# Nanobody design against a phage tail assembly chaperone

The target is a phage tail assembly chaperone from the Pseudomonas syringae group.

Target sequence: MKTQKGHWYAHIQTARVVWIFTQADLPEFNENDIEVIDVTSLAPRPQVGWVVIDGVLEPPPDQSVVELAAVERVWRDGQLTATQWLTGRHRDEIDLGDVLTLTADQYVELLTFRKALRDWPQGAQFPYATHRPSPPDWMAAQAL

Starting nanobody, numbered sequentially along the chain: EVQLVESGGGLVQAGGSLRLSCVASGIGANLESAAWYRQPPGNERDWVATIHGDLTFYADSVKGRFTVSRDNAKNTLYLQMNSLEPEDTATYYCWDSFNRIWGQGTLVTVSS

Folding the sequences together gives this model.
């Protein structure tokens, strides 16, 4: 296939625009080697990173949502790390026959919170911080 | 203010080989997408080869004889020309797709 002067072309790979080119960049190509769409008439002009959905070129998803997800994973991991010692202490106290610092109900609430943390990235309201799992009320009041 | 400087042209006998270089310099120099063209004496500028990322493309007249490559550390585009024929005689130009600029060219003469 020969490209035309004054035309713009999009090279499509795995349903994404990977290259925007003109005749000066590539005067001819084999249609069996690369998938190409003439984008000369499209407004706005497609860019690298655009996606093909149902045969239509569309901008990629909002980058700010991707950034929120990264922040929320870091927050979640920090909460798991910060609370891990509480589970360790409770198990040690049981094994030694010591007086338990957490009640059985408080320990269940701790494990429930930690499970909600592990599951946070799979929730329907992830990655919006207003919907983060809430810690048990007693955690704010405990000597740690 | 990107500049392209081709080198490596010269006189070579038919069946010989040459390697052309195109060095890109200046702030924003990038040869991720680039091409080689050639202009035979008295003729229009003809496409030779294109490189984009890891993909390479060649005009039918040079397939199997010419190889385009890039060294990102040196900001240099290469054209390895083997089995040269008198019909390959031309001034060879580098095209920078990102900056939309041409080099000054390097002359290749292939004698019978």
């Amino acid at each position: 296939m020969k490209t035309q002067k004054g035309h713009w072309y999009a090279h499509i790979q795995t349903a994404r625009v990977v290259w925007i080119f003109t005749q000066a960049d590539l005067p001819e190509f084999n249609e069996n080697d690369i998938e190409v769409i003439d984008v000369t008439s499209l407004a706005p002009r497609p860019q690298v990173g655009w996606v093909v959905i149902d045969g239509v070129l569309e901008p990629p998803p909002d980058q700010s949502v991707v950034e929120l997800a990264a922040v929320e994973r870091v927050w979640r991991d920090g909460q798991l790390t910060a609370t891990q010692w509480l589970t360790g202490r409770h198990r040690d106290e049981i094994d030694l026959g010591d007086v338990l610092t957490l009640t059985a109900d408080q320990y269940v609430e701790l494990l429930t919170f930690r499970k909600a943390l592990r599951d946070w990235p799979q929730g329907a309201q992830f990655p919006y911080a207003t919907h983060r799992p809430s810690p048990p009320d007693w955690m704010a009041a405990q000597a740690l | 203010e990107v500049q392209l400087v081709e080198s490596g042209g010269g006189l070579v006998q038919a069946g010989g080989s040459l390697r052309l270089s195109c060095v890109a310099s200046g702030i924003g120099a990038n040869l991720e997408s680039a091409a080689w063209y050639r202009q035979p004496p008295g003729n229009e500028r003809d496409w030779v080869a294109t490189i984009h990322g890891d993909l390479t493309f060649y005009a039918d007249s040079v397939k199997g004889r010419f190889t385009v490559s890039r060294d990102n550390a040196k900001n240099t585009l290469y054209l390895q020309m083997n089995s040269l024929e008198p019909e390959d005689t031309a001034t060879y130009y580098c095209w920078d797709s990102f900056n939309r600029i041409w080099g000054q060219g390097t002359l290749v003469t292939v004698s019978s």

All structures and outcomes here are computed predictions; none comes from a measurement.

## The CDR loops at target Asp25, Trp19 and His11

Trial 1. Binder Ser97, in CDR3, hydrogen-bonds to target Asp25. What happens on swapping serine 97 to proline?

Result: The predicted effect is negative, and the starting design remains the parent, the best design so far. No reliable pose emerges. Proline's rigid ring may distort the loop.

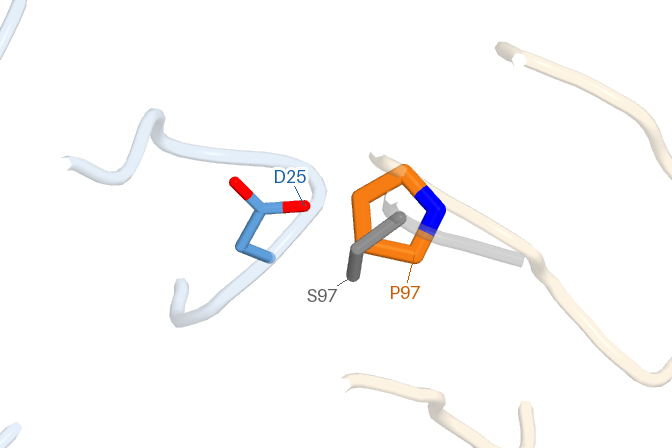
Serine 97 to proline beside target Asp25, with the old side chain gray, the new one orange and the target blue. Only one of the repeated predictions is pictured each time, with dashes for its possible hydrogen bonds; the discussion ignores those that don't recur across predictions.

Trial 2. In CDR2, His52 hydrogen-bonds to and rests against target Trp19, while Phe57 contacts target Trp19, Leu26 and Ile34. How does histidine 52 to valine fare with phenylalanine 57 to methionine?

Result: The pair ranks lower and is dropped. Its placement is uncertain. Losing two rings may loosen the packing, but neither swap can be singled out.

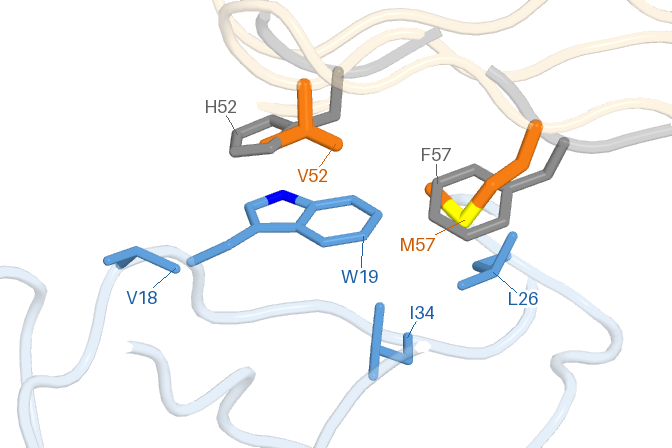
Histidine 52 to valine and phenylalanine 57 to methionine, with target Val18, Trp19, Leu26 and Ile34.

Trial 3. Leu55 in CDR2 only grazes target His11. Does changing leucine 55 to asparagine matter?

Result: The swap is predicted to be advantageous and enters the parent. Asn55 lightly touches target His11 and Gln13, contacts too faint to explain the gain.

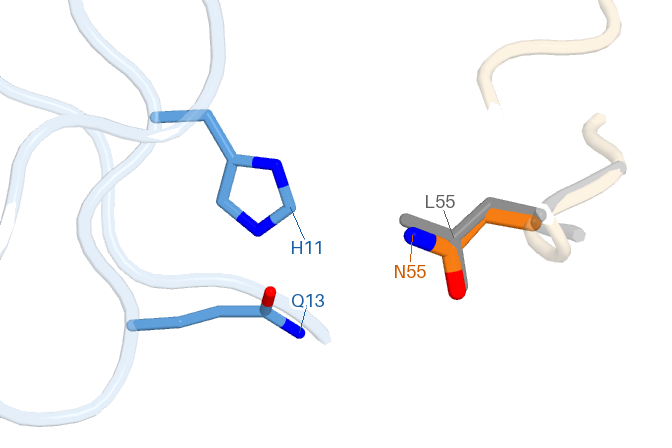
Leucine 55 to asparagine, with target His11 and Gln13.

Trial 4. Ala35 in CDR1 has no lasting target contact, and Arg100 in CDR3 brushes target Thr22. What follows from alanine 35 to leucine plus arginine 100 to leucine?

Result: The design ranks far lower, so the parent stays. No dependable pose is found. Crowding at 35 or loss of positive charge at 100 could be responsible.

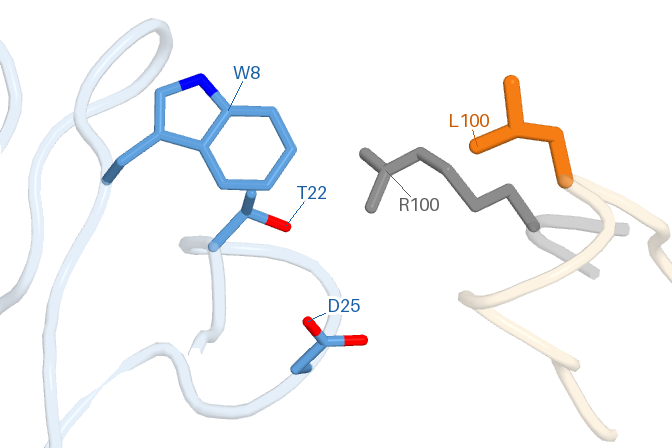
Arginine 100 to leucine, with target Trp8, Thr22 and Asp25.

Trial 5. Binder Phe57 lies against target Trp19, Leu26 and Ile34. What about phenylalanine 57 to arginine?

Result: This is predicted to be severely damaging and is discarded. The binder cannot be placed reliably, plausibly because a charged group suits this hydrophobic patch poorly.

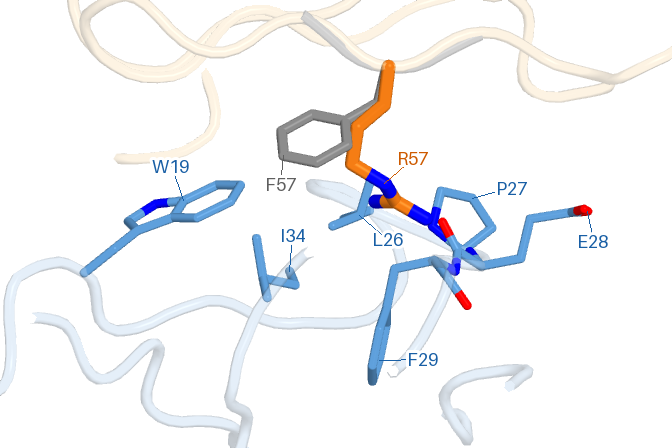
Phenylalanine 57 to arginine, with target Trp19, Leu26, Pro27, Glu28, Phe29 and Ile34.

Trial 6. The parent's Ser97 still hydrogen-bonds to target Asp25. What does serine 97 to glycine do?

Result: The modelled interface improves, giving a new parent. The pose shifts, and Gly97 scarcely meets Asp25, but binder Arg100 gains a salt bridge to that residue and a hydrogen bond to target Thr22. Glycine's small size or flexibility probably lets the charges pair.

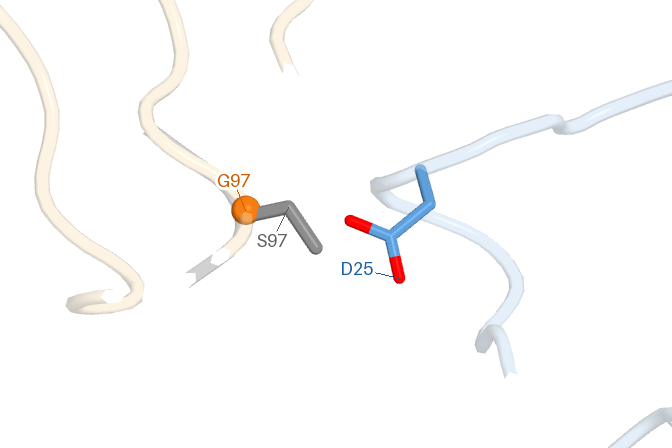
Serine 97 to glycine, with target Asp25.

Trial 7. Binder Asn55 skims target His11 and Gln13. How does asparagine 55 to phenylalanine compare?

Result: The swap is predicted to be tolerated, ranking about level, and the parent keeps Asn55. In a shifted pose, Phe55 packs against both residues, and binder His52 gains hydrogen bonds to target Trp19 and the Val18 backbone. Extra contacts need not mean a better design.

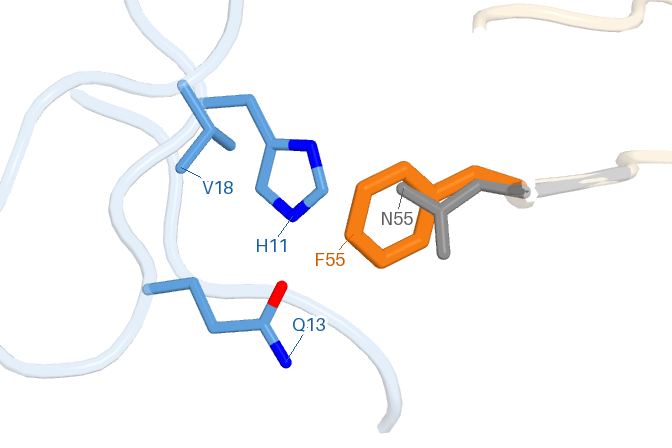
Asparagine 55 to phenylalanine, with target His11, Gln13 and Val18.

## Packing and charge around target Trp19 and Asp25

Trial 8. Ser33 in CDR1 hydrogen-bonds to target Trp19, while binder Arg100 engages target Thr22 and Asp25. What comes of serine 33 to alanine together with arginine 100 to lysine?

Result: The pair ranks higher, and both swaps carry forward. Ala33 rests against Trp19, and Lys100 keeps the Asp25 salt bridge without the Thr22 hydrogen bond. A methyl group may suit the tryptophan ring better than a hydroxyl does, though either swap could supply the gain.

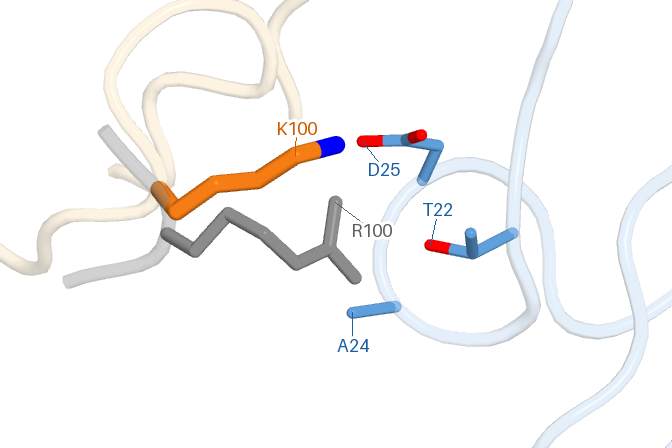
Arginine 100 to lysine, with target Thr22, Ala24 and Asp25.

Trial 9. In this parent, His52 leans on target Trp19. What does histidine 52 to valine do alone?

Result: The predicted effect is strongly negative, and His52 stays. The variant has no trustworthy pose. Short, branched valine probably cannot replace a flat ring against tryptophan.

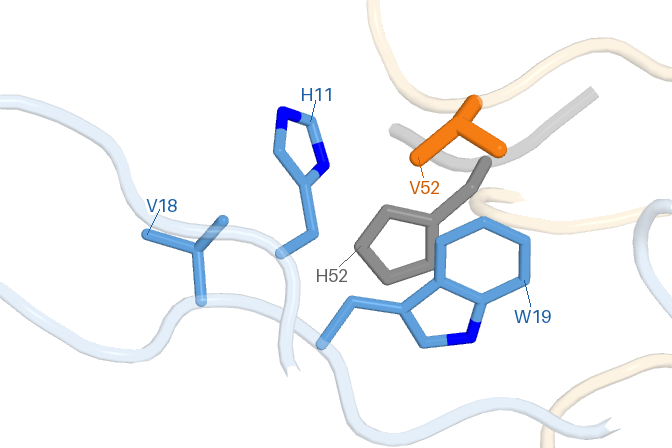
Histidine 52 to valine, with target His11, Val18 and Trp19.

Trial 10. Binder Ala33 also sits against target Trp19. How does alanine 33 to glutamate fare?

Result: It ranks far below the parent and is set aside. Its position on the target is unresolved. Glutamate may be too large here, and its charge may repel target Asp25.

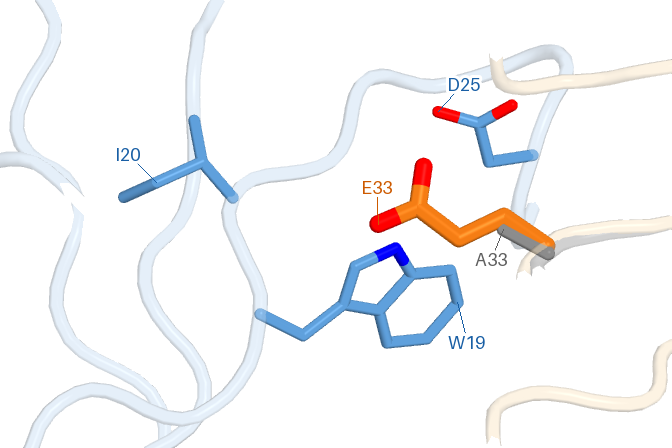
Alanine 33 to glutamate, with target Trp19, Ile20 and Asp25.

Trial 11. Binder Lys100 forms a salt bridge with target Asp25. What is the effect of lysine 100 to phenylalanine?

Result: The swap is predicted to be highly damaging, so Lys100 remains. No convincing pose appears. The likely cost is the salt bridge, which an uncharged ring cannot make.

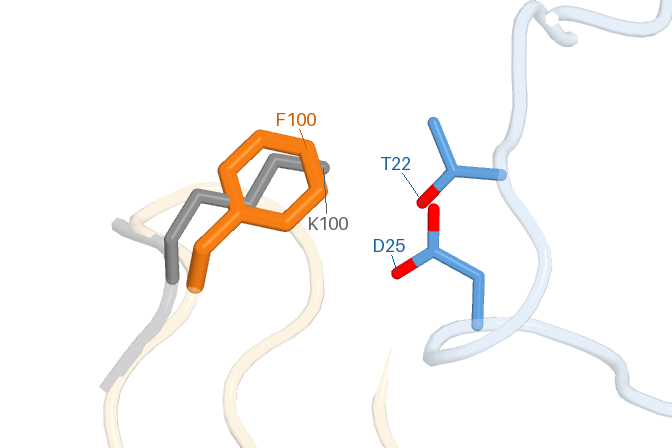
Lysine 100 to phenylalanine, with target Thr22 and Asp25.

Trial 12. Binder Gly97 makes only glancing contact with target Asp25. What happens with glycine 97 to asparagine?

Result: The modelled interface deteriorates sharply, and Gly97 is retained. Asn97 packs against Asp25 and hydrogen-bonds to it, but the salt bridge from binder Lys100 disappears. As with serine, a direct bond from position 97 seems to compete with a more valuable charge pair.

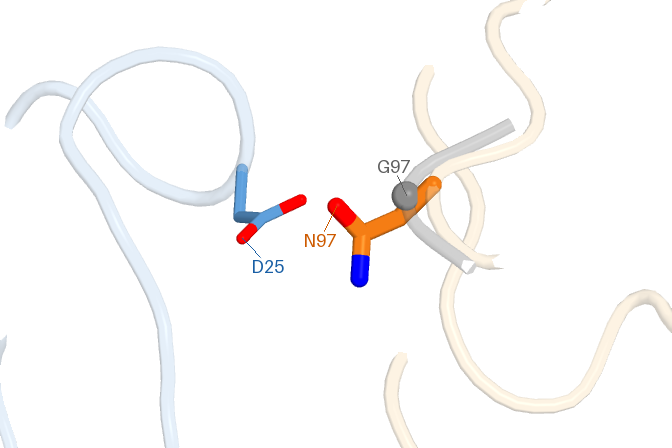
Glycine 97 to asparagine, with target Asp25.

## CDR1 and CDR2 at target Leu26 and the strands

Trial 13. Thr50 in CDR2 hydrogen-bonds to the backbone of target Asp25 and packs against target Leu26. What about threonine 50 to glycine?

Result: The variant ranks much lower and is dropped. Gly50 makes no lasting contact, and binder framework residue Trp47 loses its packing against target Glu28. Threonine may therefore steady neighbouring contacts as well as making its own.

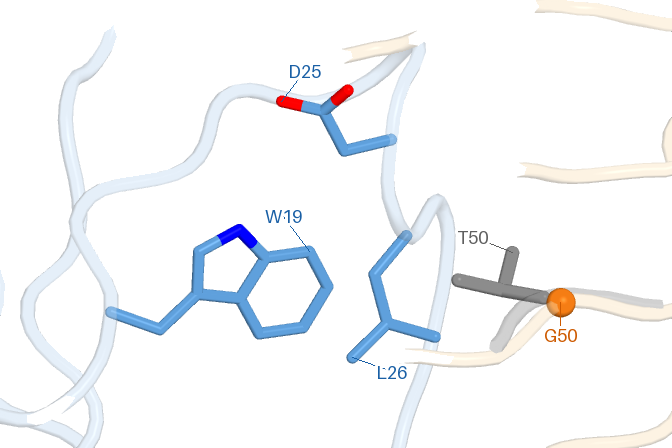
Threonine 50 to glycine, with target Trp19, Asp25 and Leu26.

Trial 14. Binder Ala35 now just reaches target Asp25, while binder Thr50 holds the Asp25 backbone and target Leu26. How does alanine 35 to glycine combine with threonine 50 to isoleucine?

Result: The predicted effect is large and negative, leaving the parent unchanged. Gly35 has no stable contact, and Ile50 keeps the Leu26 packing without the hydrogen bond. In the binder framework, Tyr37 gains packing against target Pro27, while Trp47 loses it against Leu26. The missing hydroxyl is a plausible cause, but Gly35 may contribute.

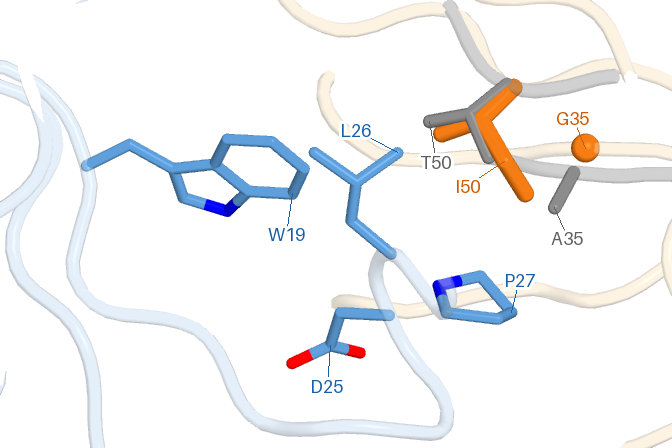
Threonine 50 to isoleucine and alanine 35 to glycine, with target Trp19, Asp25, Leu26 and Pro27.

Trial 15. Binder Ala33 contacts target Trp19, and binder Asn55 brushes target His11 and Gln13. Where does alanine 33 to serine plus asparagine 55 to phenylalanine rank?

Result: It ranks lower, and neither swap is kept. Ser33 hydrogen-bonds to Trp19, and Phe55 settles against His11 and Gln13. Binder His52 gains hydrogen bonds to target Trp19 and the Val18 backbone, and binder Phe57 gains Trp19 packing. These additions do not explain the decline. Since Phe55 is neutral in trial 7, suspicion falls on Ser33, although the parents differ.

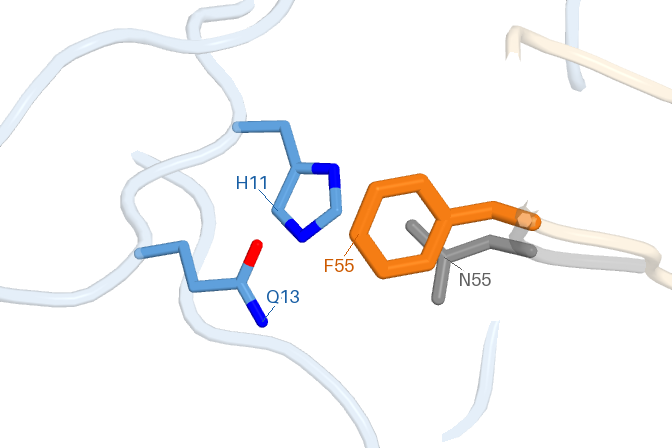
Asparagine 55 to phenylalanine, with target His11 and Gln13.

Trial 16. Binder Thr50 touches both the target's Asp25 backbone and its Leu26. What does threonine 50 to tyrosine bring?

Result: The swap is predicted to be very damaging, and Thr50 stays. No reliable pose emerges. Tyrosine has a hydroxyl too, but carries it on a ring that is probably too long for this site.

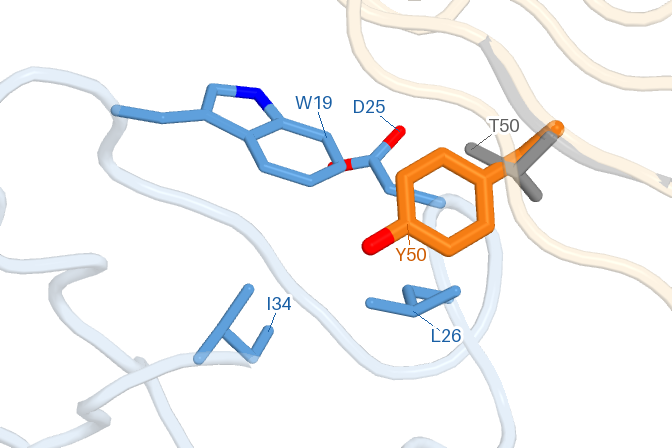
Threonine 50 to tyrosine, with target Trp19, Asp25, Leu26 and Ile34.

## The whole interface

The best design is the parent from trial 8, combining serine 33 to alanine, leucine 55 to asparagine, serine 97 to glycine and arginine 100 to lysine. It ranks far higher than the start, and its interface is predicted with moderate confidence.

Final sequence: EVQLVESGGGLVQAGGSLRLSCVASGIGANLEAAAWYRQPPGNERDWVATIHGDNTFYADSVKGRFTVSRDNAKNTLYLQMNSLEPEDTATYYCWDGFNKIWGQGTLVTVSS

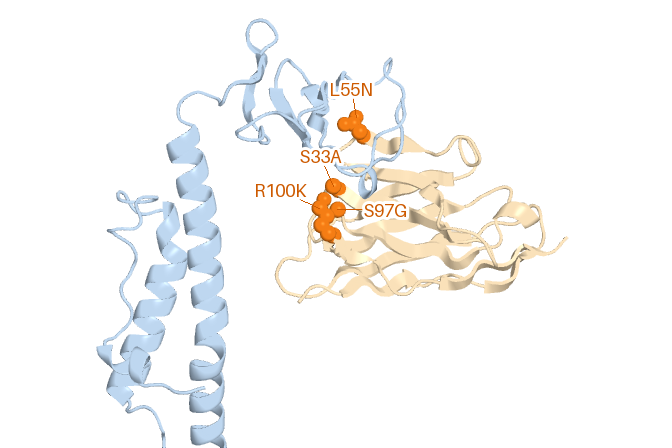
The final complex, with the target pale blue, the binder pale orange and side chains that differ from the start as orange spheres.

At target Asp25, the predictions favor a positive side chain at binder position 100, with glycine at 97 apparently leaving it room. They favor threonine at 50, which is compact and able both to bond to the Asp25 backbone and to pack against target Leu26. On the target's hydrophobic Trp19, Leu26 and Ile34, they favor the binder's small Ala33 and the rings of His52 and Phe57. Position 55 is more permissive, with asparagine and phenylalanine about level.

Other modelled contacts remain untested. Binder Tyr37 bonds to the target Ala24 backbone, binder Trp95 engages target Ala24 and Asp25, and binder Trp47 covers target Leu26 through Glu28. Binder Asp60 lies near the like charge of Glu28, a possible liability.

The predictions argue against glutamate at 33, valine at 52, arginine at 57, a much smaller or larger residue at 50, and any swap that sacrifices the Asp25 salt bridge, even for a new hydrogen bond.